The site on this DUF1810 domain-containing protein from Hexamita inflata mixes greasy helical surface with charged side chains. A binder must cover the hydrocarbon without stranding charges away from water or a partner. Nothing here has been made or assayed: structures and binding effects alike are computed.

Target sequence: MFQVSHNIQQIIIDIKNELHTLDRFVVAQENKYKQVIRELKAGHKTSHWIWYIFPQLEQLGKTQKAKFYGIQNIEEAREYLQHPLLNQRLRECVQILNGLENKTAEFIFNGYPDDVKFHACMTLFSKAAEDNEVFVQALQKYFGGKEDKATLALLEAE

Starting 88-residue minibinder: QSLKEEYLDVIDILMEFVRGEGGKSVSYYVKEVEKYGYTIPKDNPTKNLKRLKLRVMIDLINLVEGEDVPSSPADLNPKLYSSEEYYQ

Predicted complex (target, then binder):
């Protein structure tokens, strides 16, 4: 029996550092992705999936969940886009959102904090992607073409 | 034993497996996690044990933060451990 008294935060850090970190998104999405697609097509998020569908830079998060799904830096965001399944899914989600009519990010994501997390995600991947049109379109459609300043500041400090 | 303690026990087993510290077979670790109610698909047990570690970690995080989790480890969907879903 391996019952050990451990700091949960340190266990999370150790696992993230020792495993293929992108797999955490694949595993988290596996039983949720169809539901995510249904909610996005309906134009209204009704369940809890923001962290692993629209990830943001780790430094923006305070909770253990936000840290676990946090993107370490621009290089991990580029790796995310090189992953065939994760790249396809992220772009599919954003394409659905870009096709919605007469809905705001505030309505779709139930306001703060999830609309801000979506903004941070679009900003991050607009900088990480070689073909970034879908992410720039989301910034234009939902945020007036403005990028998330907190994300920009963190990327400049890299 | 609480659900949190069960998740930690399974994580400890799977960390030993991943690090190669026990000198034991893959089938040994499959049997160890089966004691906690998990079923490991036979198509790629090494990869499926590694994926189970991530799933249990996700469930532990959700439990600590007050989210809904499976009422027991055995409630996990077996297809989560199939290697074929990774790259299709």
């Amino acid at each position: 029996m391996f019952q050990v008294s451990h700091n949960i935060q340190q266990i999370i850090i150790d696992i993230k550092n020792e495993l293929h970190t992108l797999d955490r998104f694949v595993v988290a999405q596996e039983n949720k992705y169809k539901q995510v697609i249904r909610e996005l097509k309906a134009g209204h998020k009704t369940s809890h999936w923001i962290w692993y569908i629209f990830p943001q830079l780790e430094q923006l998060g305070k909770t253990q969940k936000a840290k676990f799904y946090g993107i370490q830096n621009i290089e991990e965001a580029r790796e995310y886009l090189q992953h065939p399944l994760l790249n396809q899914r992220l772009r599919e989600c954003v394409q659905i959102l870009n096709g919605l009519e007469n809905k705001t990010a505030e309505f779709i994501f139930n306001g703060y904090p999830d609309d801000v997390k979506f903004h941070a995600c679009m900003t991050l991947f607009s900088k990480a992607a070689e073909d970034n049109e879908v992410f720039v379109q989301a910034l234009q459609k939902y945020f007036g073409g403005k990028e998330d300043k907190a994300t920009l500041a963190l990327l400049e400090a890299e | 034993q609480s659900l949190k303690e069960e998740y930690l026990d399974v994580i400890d087993i799977l960390m030993e497996f991943v690090r190669g510290e026990g000198g034991k077979s893959v089938s040994y670790y499959v049997k160890e996690v089966e004691k906690y109610g998990y079923t490991i698909p036979k198509d790629n047990p090494t990869k499926n044990l590694k994926r189970l570690k991530l799933r249990v970690m996700i469930d532990l995080i959700n439990l600590v933060e007050g989210e809904d989790v499976p009422s027991s480890p055995a409630d996990l969907n077996p297809k989560l451990y199939s290697s074929e879903e990774y790259y299709q």

The starting design, the first incumbent, lays helices 1 and 3 against apolar target residues including I8, I12, I15, L19, V27 and F68, and makes salt bridges to target E18, E30 and K65. Each candidate is built from the incumbent, the best design so far, and compared with it. Substitutions always refer to the binder.

## Candidate 1: I61F

Binder I61, in helix 3, nestles against target I12, K65 and F68. As a result of I61F, much predicted affinity is lost. The complex has no reliable model, so new contacts are unknown. A rigid ring may be too bulky for this spot.

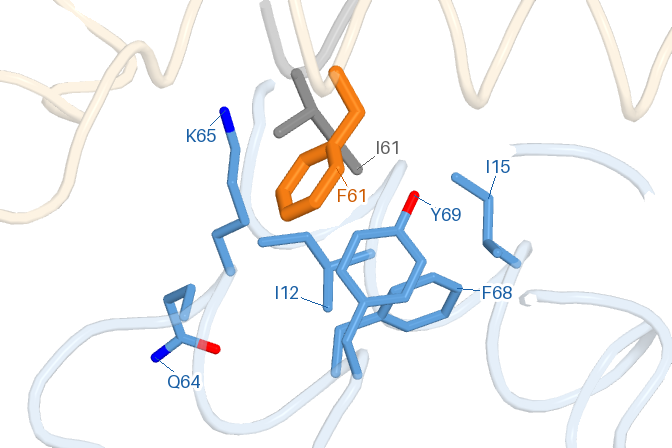
I61F near target I12, K65 and F68, with the old side chain gray, the new orange and target residues blue. The close-ups each come from a single predicted structure, whose polar contacts are dashed; a bond that most other predictions lack is treated as absent in the text.

## Candidate 2: E65K, K79I

Binder E65, in helix 3, hydrogen-bonds to the backbone of target Q64 and K65, while loop residue K79 grazes target E30 and N31. Predicted binding by this variant trails the incumbent's by far. No dependable placement emerges. Lysine cannot accept hydrogen bonds as glutamate does and might repel target K65, though K79I may also contribute.

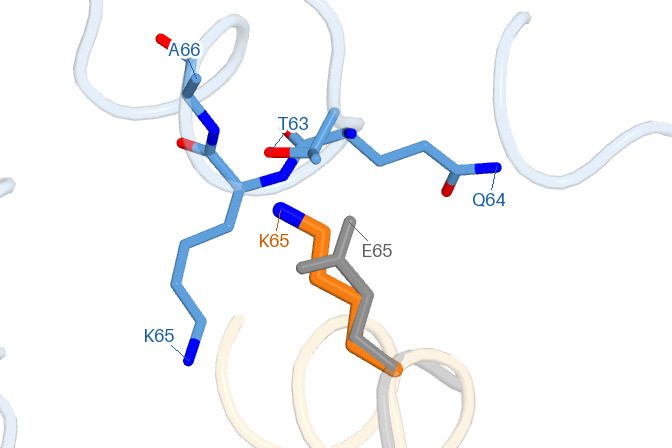
E65K, overlaid on the earlier design's pose, beside target T63, Q64 and K65.

## Candidate 3: R19S, E65S

Binder R19, in helix 1, forms a salt bridge with target E18, and binder E65 holds the target backbone. Changing both to serine weakens predicted binding. The arrangement is uncertain, but short, neutral serine probably reproduces neither interaction.

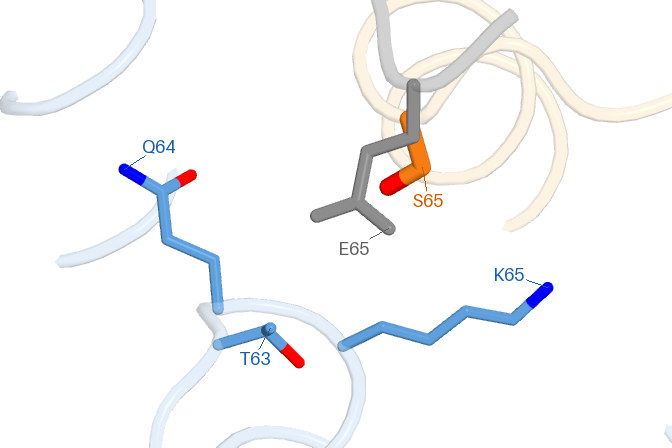
E65S beside target T63, Q64 and K65.

## Candidate 4: E5D, V18A, L60V, E65I

Binder V18 touches target L19, binder L60 touches target I8, and E65 makes its backbone hydrogen bonds; E5 has no lasting partner. With these substitutions, modelled binding appears diminished. The pose is unresolved. Two apolar side chains shrink and a hydrogen-bond acceptor disappears, any of which could matter.

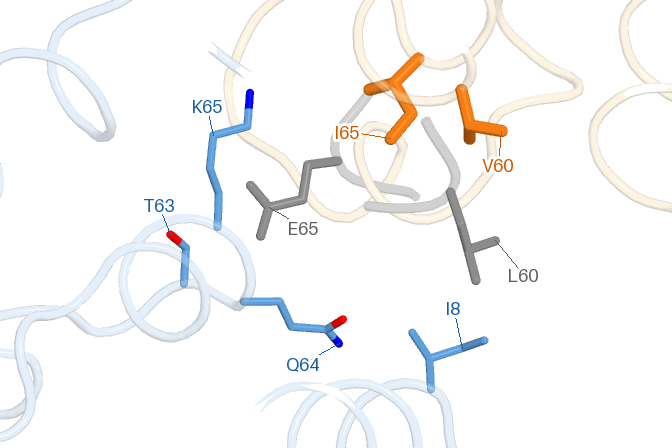
E65I and L60V, overlaid on the earlier design's pose, near target I8, Q64 and K65.

## Candidate 5: D12L, V18S, E65T, E85Y

Binder D12 brushes target Q3 and V4, E85 has no regular contact, and V18 and E65 again face target L19 and the Q64–K65 backbone. As a result of these substitutions, predicted affinity is lost. Again no pose is trustworthy. Replacing E65 is common to candidates 2 through 5, which casts suspicion on it without isolating it.

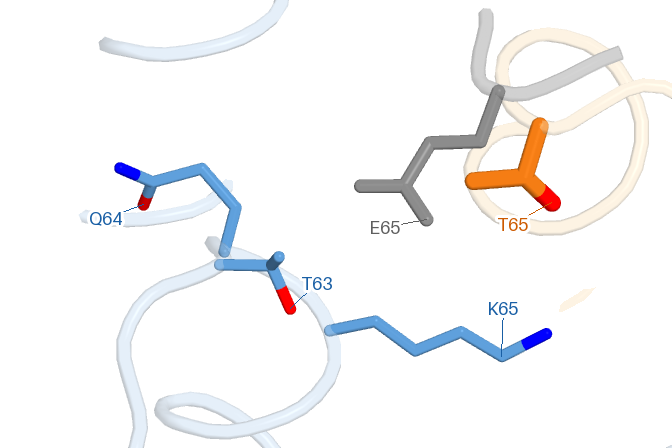
E65T beside target T63, Q64 and K65.

## Candidate 6: M15I, K53L

Binder M15, in helix 1, rests on target I15, and binder K53, in helix 3, lies across target I15 and L19. Predicted binding by this variant far surpasses the incumbent's, and it becomes the new incumbent.

The binder shifts: its L53 meets target I15, its K50 reaches target L19, and its new I15 has no consistent partner. Leucine plausibly covers this apolar patch without the cost of partly burying a charge.

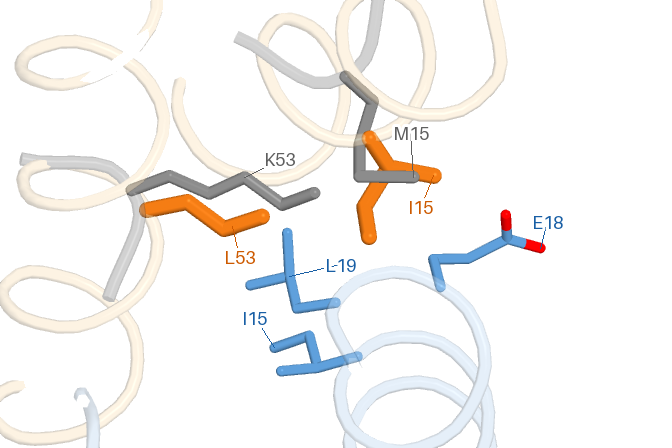
K53L and M15I near target I15, E18 and L19.

## Candidate 7: I15M

Binder I15 makes no sustained contact with the target. Returning it to methionine improves predicted binding, and the substitution is kept.

The longer, flexible side chain reaches target D14 and I15, which may explain the gain. The pose moves again. Binder G66 hydrogen-bonds to target K65, replacing links from binder N62 and E67, and binder D68 and P70 engage target H48. This incumbent differs from the start only by K53L, so that substitution earns the credit for the net advance.

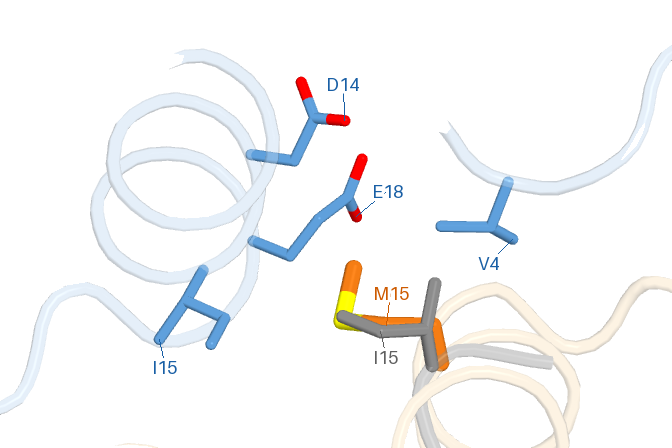
I15M near target D14, I15 and E18.

## Candidate 8: G66Q, S72W, D75T, L76T

All four lie in the loop after helix 3. Binder G66 bonds to target K65, and S72 skims target P113. Binder D75 hydrogen-bonds to target W51, K62 and T63 and pairs with K117, while binder L76 leans on target Y112, P113, V116 and K117. With these substitutions, modelled binding appears essentially unaffected, and the incumbent stays.

The binder repositions, none of the new residues holds a contact, and the links to target H48 vanish. The contacts do not explain why so much loss costs so little.

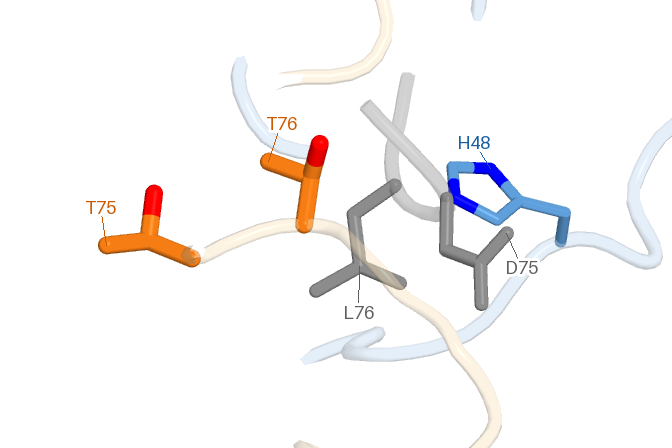
D75T and L76T, with the old binder overlaid on the new pose and target H48 drawn.

## Candidate 9: I11L, R55K, L80F, S83K

Binder I11 only grazes target I11. Binder R55 lies on target V27 and bonds to its backbone, loop residue L80 touches target Q59, L60 and L154, and S83, in helix 4, has no stable partner. As a result of these substitutions, predicted affinity is gained, and all four carry forward.

Binder F80 adds target A150 to leucine's contacts, and binder K83 lies against target Y112. Binder K55 keeps the packing but loses the hydrogen bond, and L11 remains marginal. Broader apolar coverage from the ring and the lysine's hydrocarbon stem is a plausible cause, though the credit cannot be divided here.

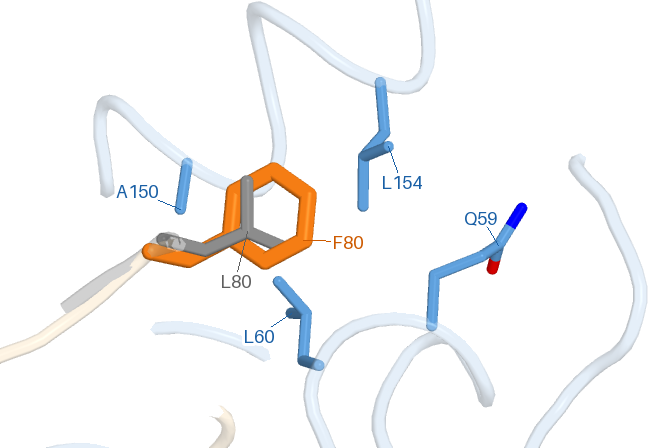
L80F among target Q59, L60, A150 and L154.

## Candidate 10: I61S

Binder I61 now contacts target I12, Q64, K65 and F68. Predicted binding by the I61S variant falls far behind the incumbent's. Serine merely brushes target K65, and helix 1 loses contacts with target V4 and E18. Taken with I61F, this suggests a niche that needs filling by a medium-sized aliphatic group.

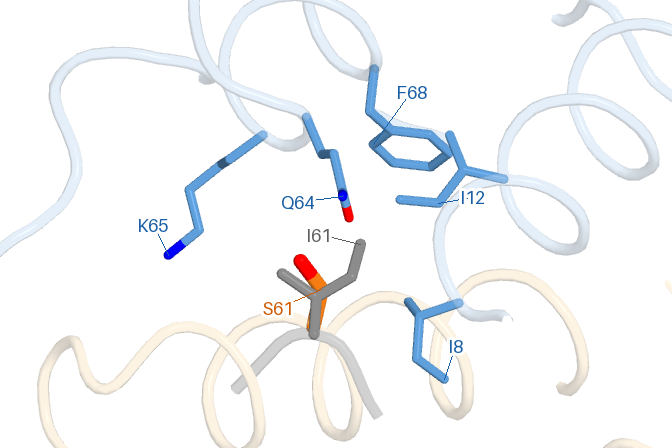
I61S near target I12, Q64, K65 and F68.

## Candidate 11: K83A

Binder K83 rests against target Y112. K83A weakens predicted binding. Alanine keeps no contact, and binder L53, E65 and S71 lose their packing on target L19, T63 and P113, respectively. Lysine's reach to the tyrosine probably helps steady the whole pose.

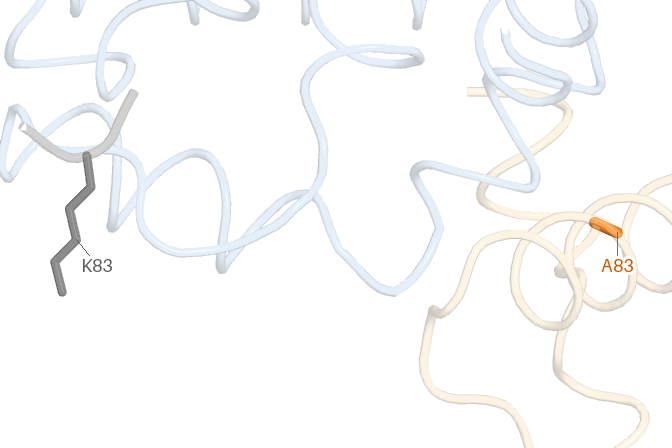
K83A, with the old binder overlaid on the new pose and no target residue close enough to draw.

## Candidate 12: I58R, D75G, K83W, Y87V

Binder I58 fits against target V27, A28 and F68, and binder D75 bonds to target W51, K62, T63 and K117. Binder K83 and Y87 both touch target Y112, and Y87 also bonds to target D115. With these substitutions, modelled binding appears greatly diminished.

Binder R58 contacts only target V27, binder G75 keeps only its backbone bond to target K62, and V87 disengages. Binder W83 still touches target Y112. Placing a charge in the apolar site at position 58 is a likely cost, but the other losses confound it.

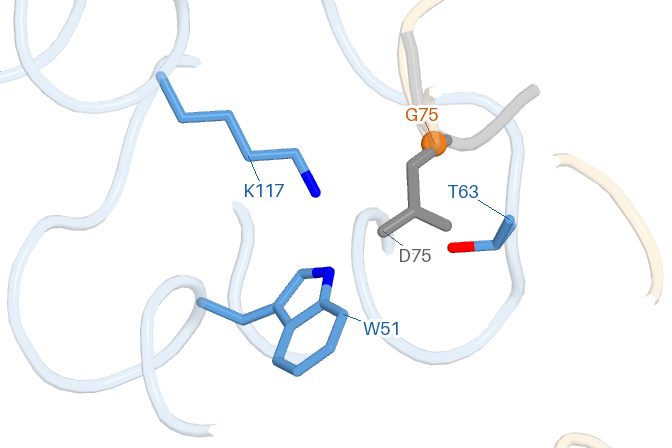
D75G near target W51, T63 and K117.

## Candidate 13: K50Y

Binder K50, in helix 3, lies on target L19. As a result of K50Y, predicted affinity drops sharply. Tyrosine only skirts target L19, T21 and D23. Binder M15 loses target D14 and E18, although some new contacts form elsewhere. A flexible, positive side chain may suit this edge, near acidic target D23, better than a stiff ring.

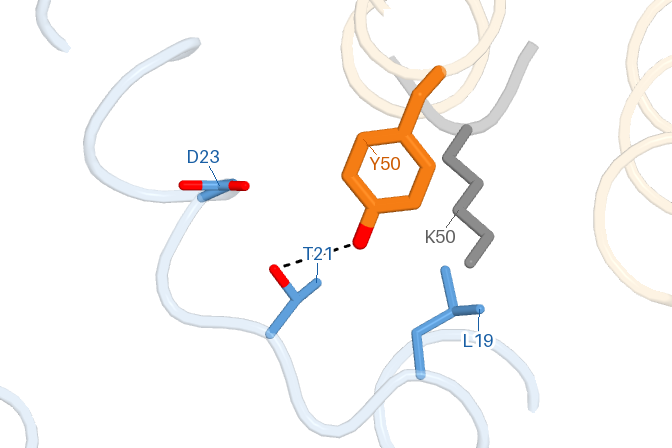
K50Y near target L19, T21 and D23.

## Candidate 14: L53Q, K55I, E65H, E67D

Binder L53 covers target I15 and L19, and binder K55 covers target V27. Binder E65 grips the Q64–K65 backbone of the target, whose K65 is just within reach of binder E67. Predicted binding by this variant trails the incumbent's widely.

Binder Q53 retains only target I15, binder H65 engages only target Q64, and binder I55 and D67 make glancing contacts. Renewed polarity at position 53 and a reduced hold at 65 are plausible causes, neither isolated.

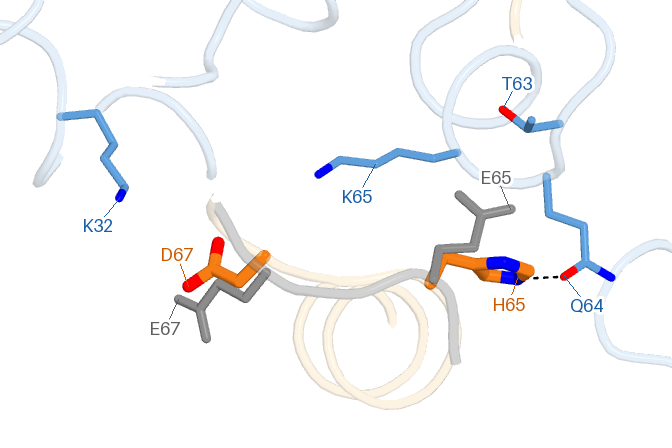
E65H and E67D near target K32, T63, Q64 and K65.

## Candidate 15: R19V, L60F, S72D, Y81R

Binder R19 now pairs with target D14 and touches E18. Binder L60 meets target I8, and binder S72 skims target P113. Loop residue Y81 sits among target L60, V116 and A150, hydrogen-bonding to D148. Together these substitutions greatly weaken predicted binding.

Binder V19 disengages, while F60 and D72 keep their predecessors' contacts. Binder R81 forms a salt bridge with target D148 but loses target L60 and A150. The new ion pair apparently cannot offset the combined losses.

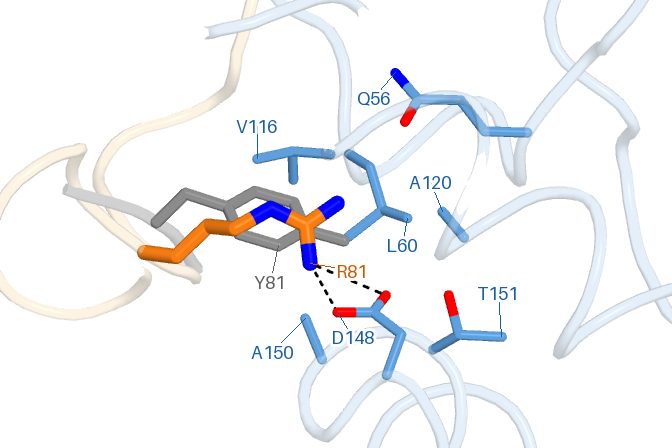
Y81R near target L60, V116, D148 and A150.

## The resulting design

Candidate 9 is the best overall, carrying I11L, K53L, R55K, L80F and S83K. Its interface is modelled with confidence, and its predicted binding far exceeds that of the start.

Final sequence: QSLKEEYLDVLDILMEFVRGEGGKSVSYYVKEVEKYGYTIPKDNPTKNLKRLLLKVMIDLINLVEGEDVPSSPADLNPKFYSKEEYYQ

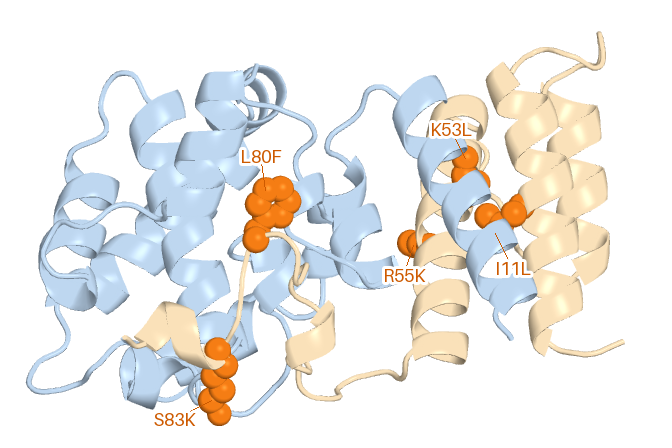
The final complex, with the target pale blue, the binder pale orange and side chains that differ from the start as orange spheres.

## What the target wants

The predictions favor an aliphatic face on binder helix 3, with leucine at 53 over target I15 and L19 and isoleucine at 61 against target I12 and F68. Binder L54, M57 and I58 complete that face, though none is varied alone. Around it they favor long, flexible side chains: methionine at 15, lysine at 50 beside target L19, and lysine at 83 against target Y112.

Evidence from combined substitutions is less certain. It supports glutamate at 65 for the target backbone, arginine at 19 for target D14 and E18, and aromatic residues at 80, 81 and 87 for the surface around target L60, A150 and Y112. Binder D75 and L76 make many contacts, yet candidate 8 replaces both at no evident cost.

The predictions disfavor a ring or a small polar residue at 61, tyrosine at 50, isoleucine at 15, alanine at 83, and charge on the apolar face, at 53 and probably at 58.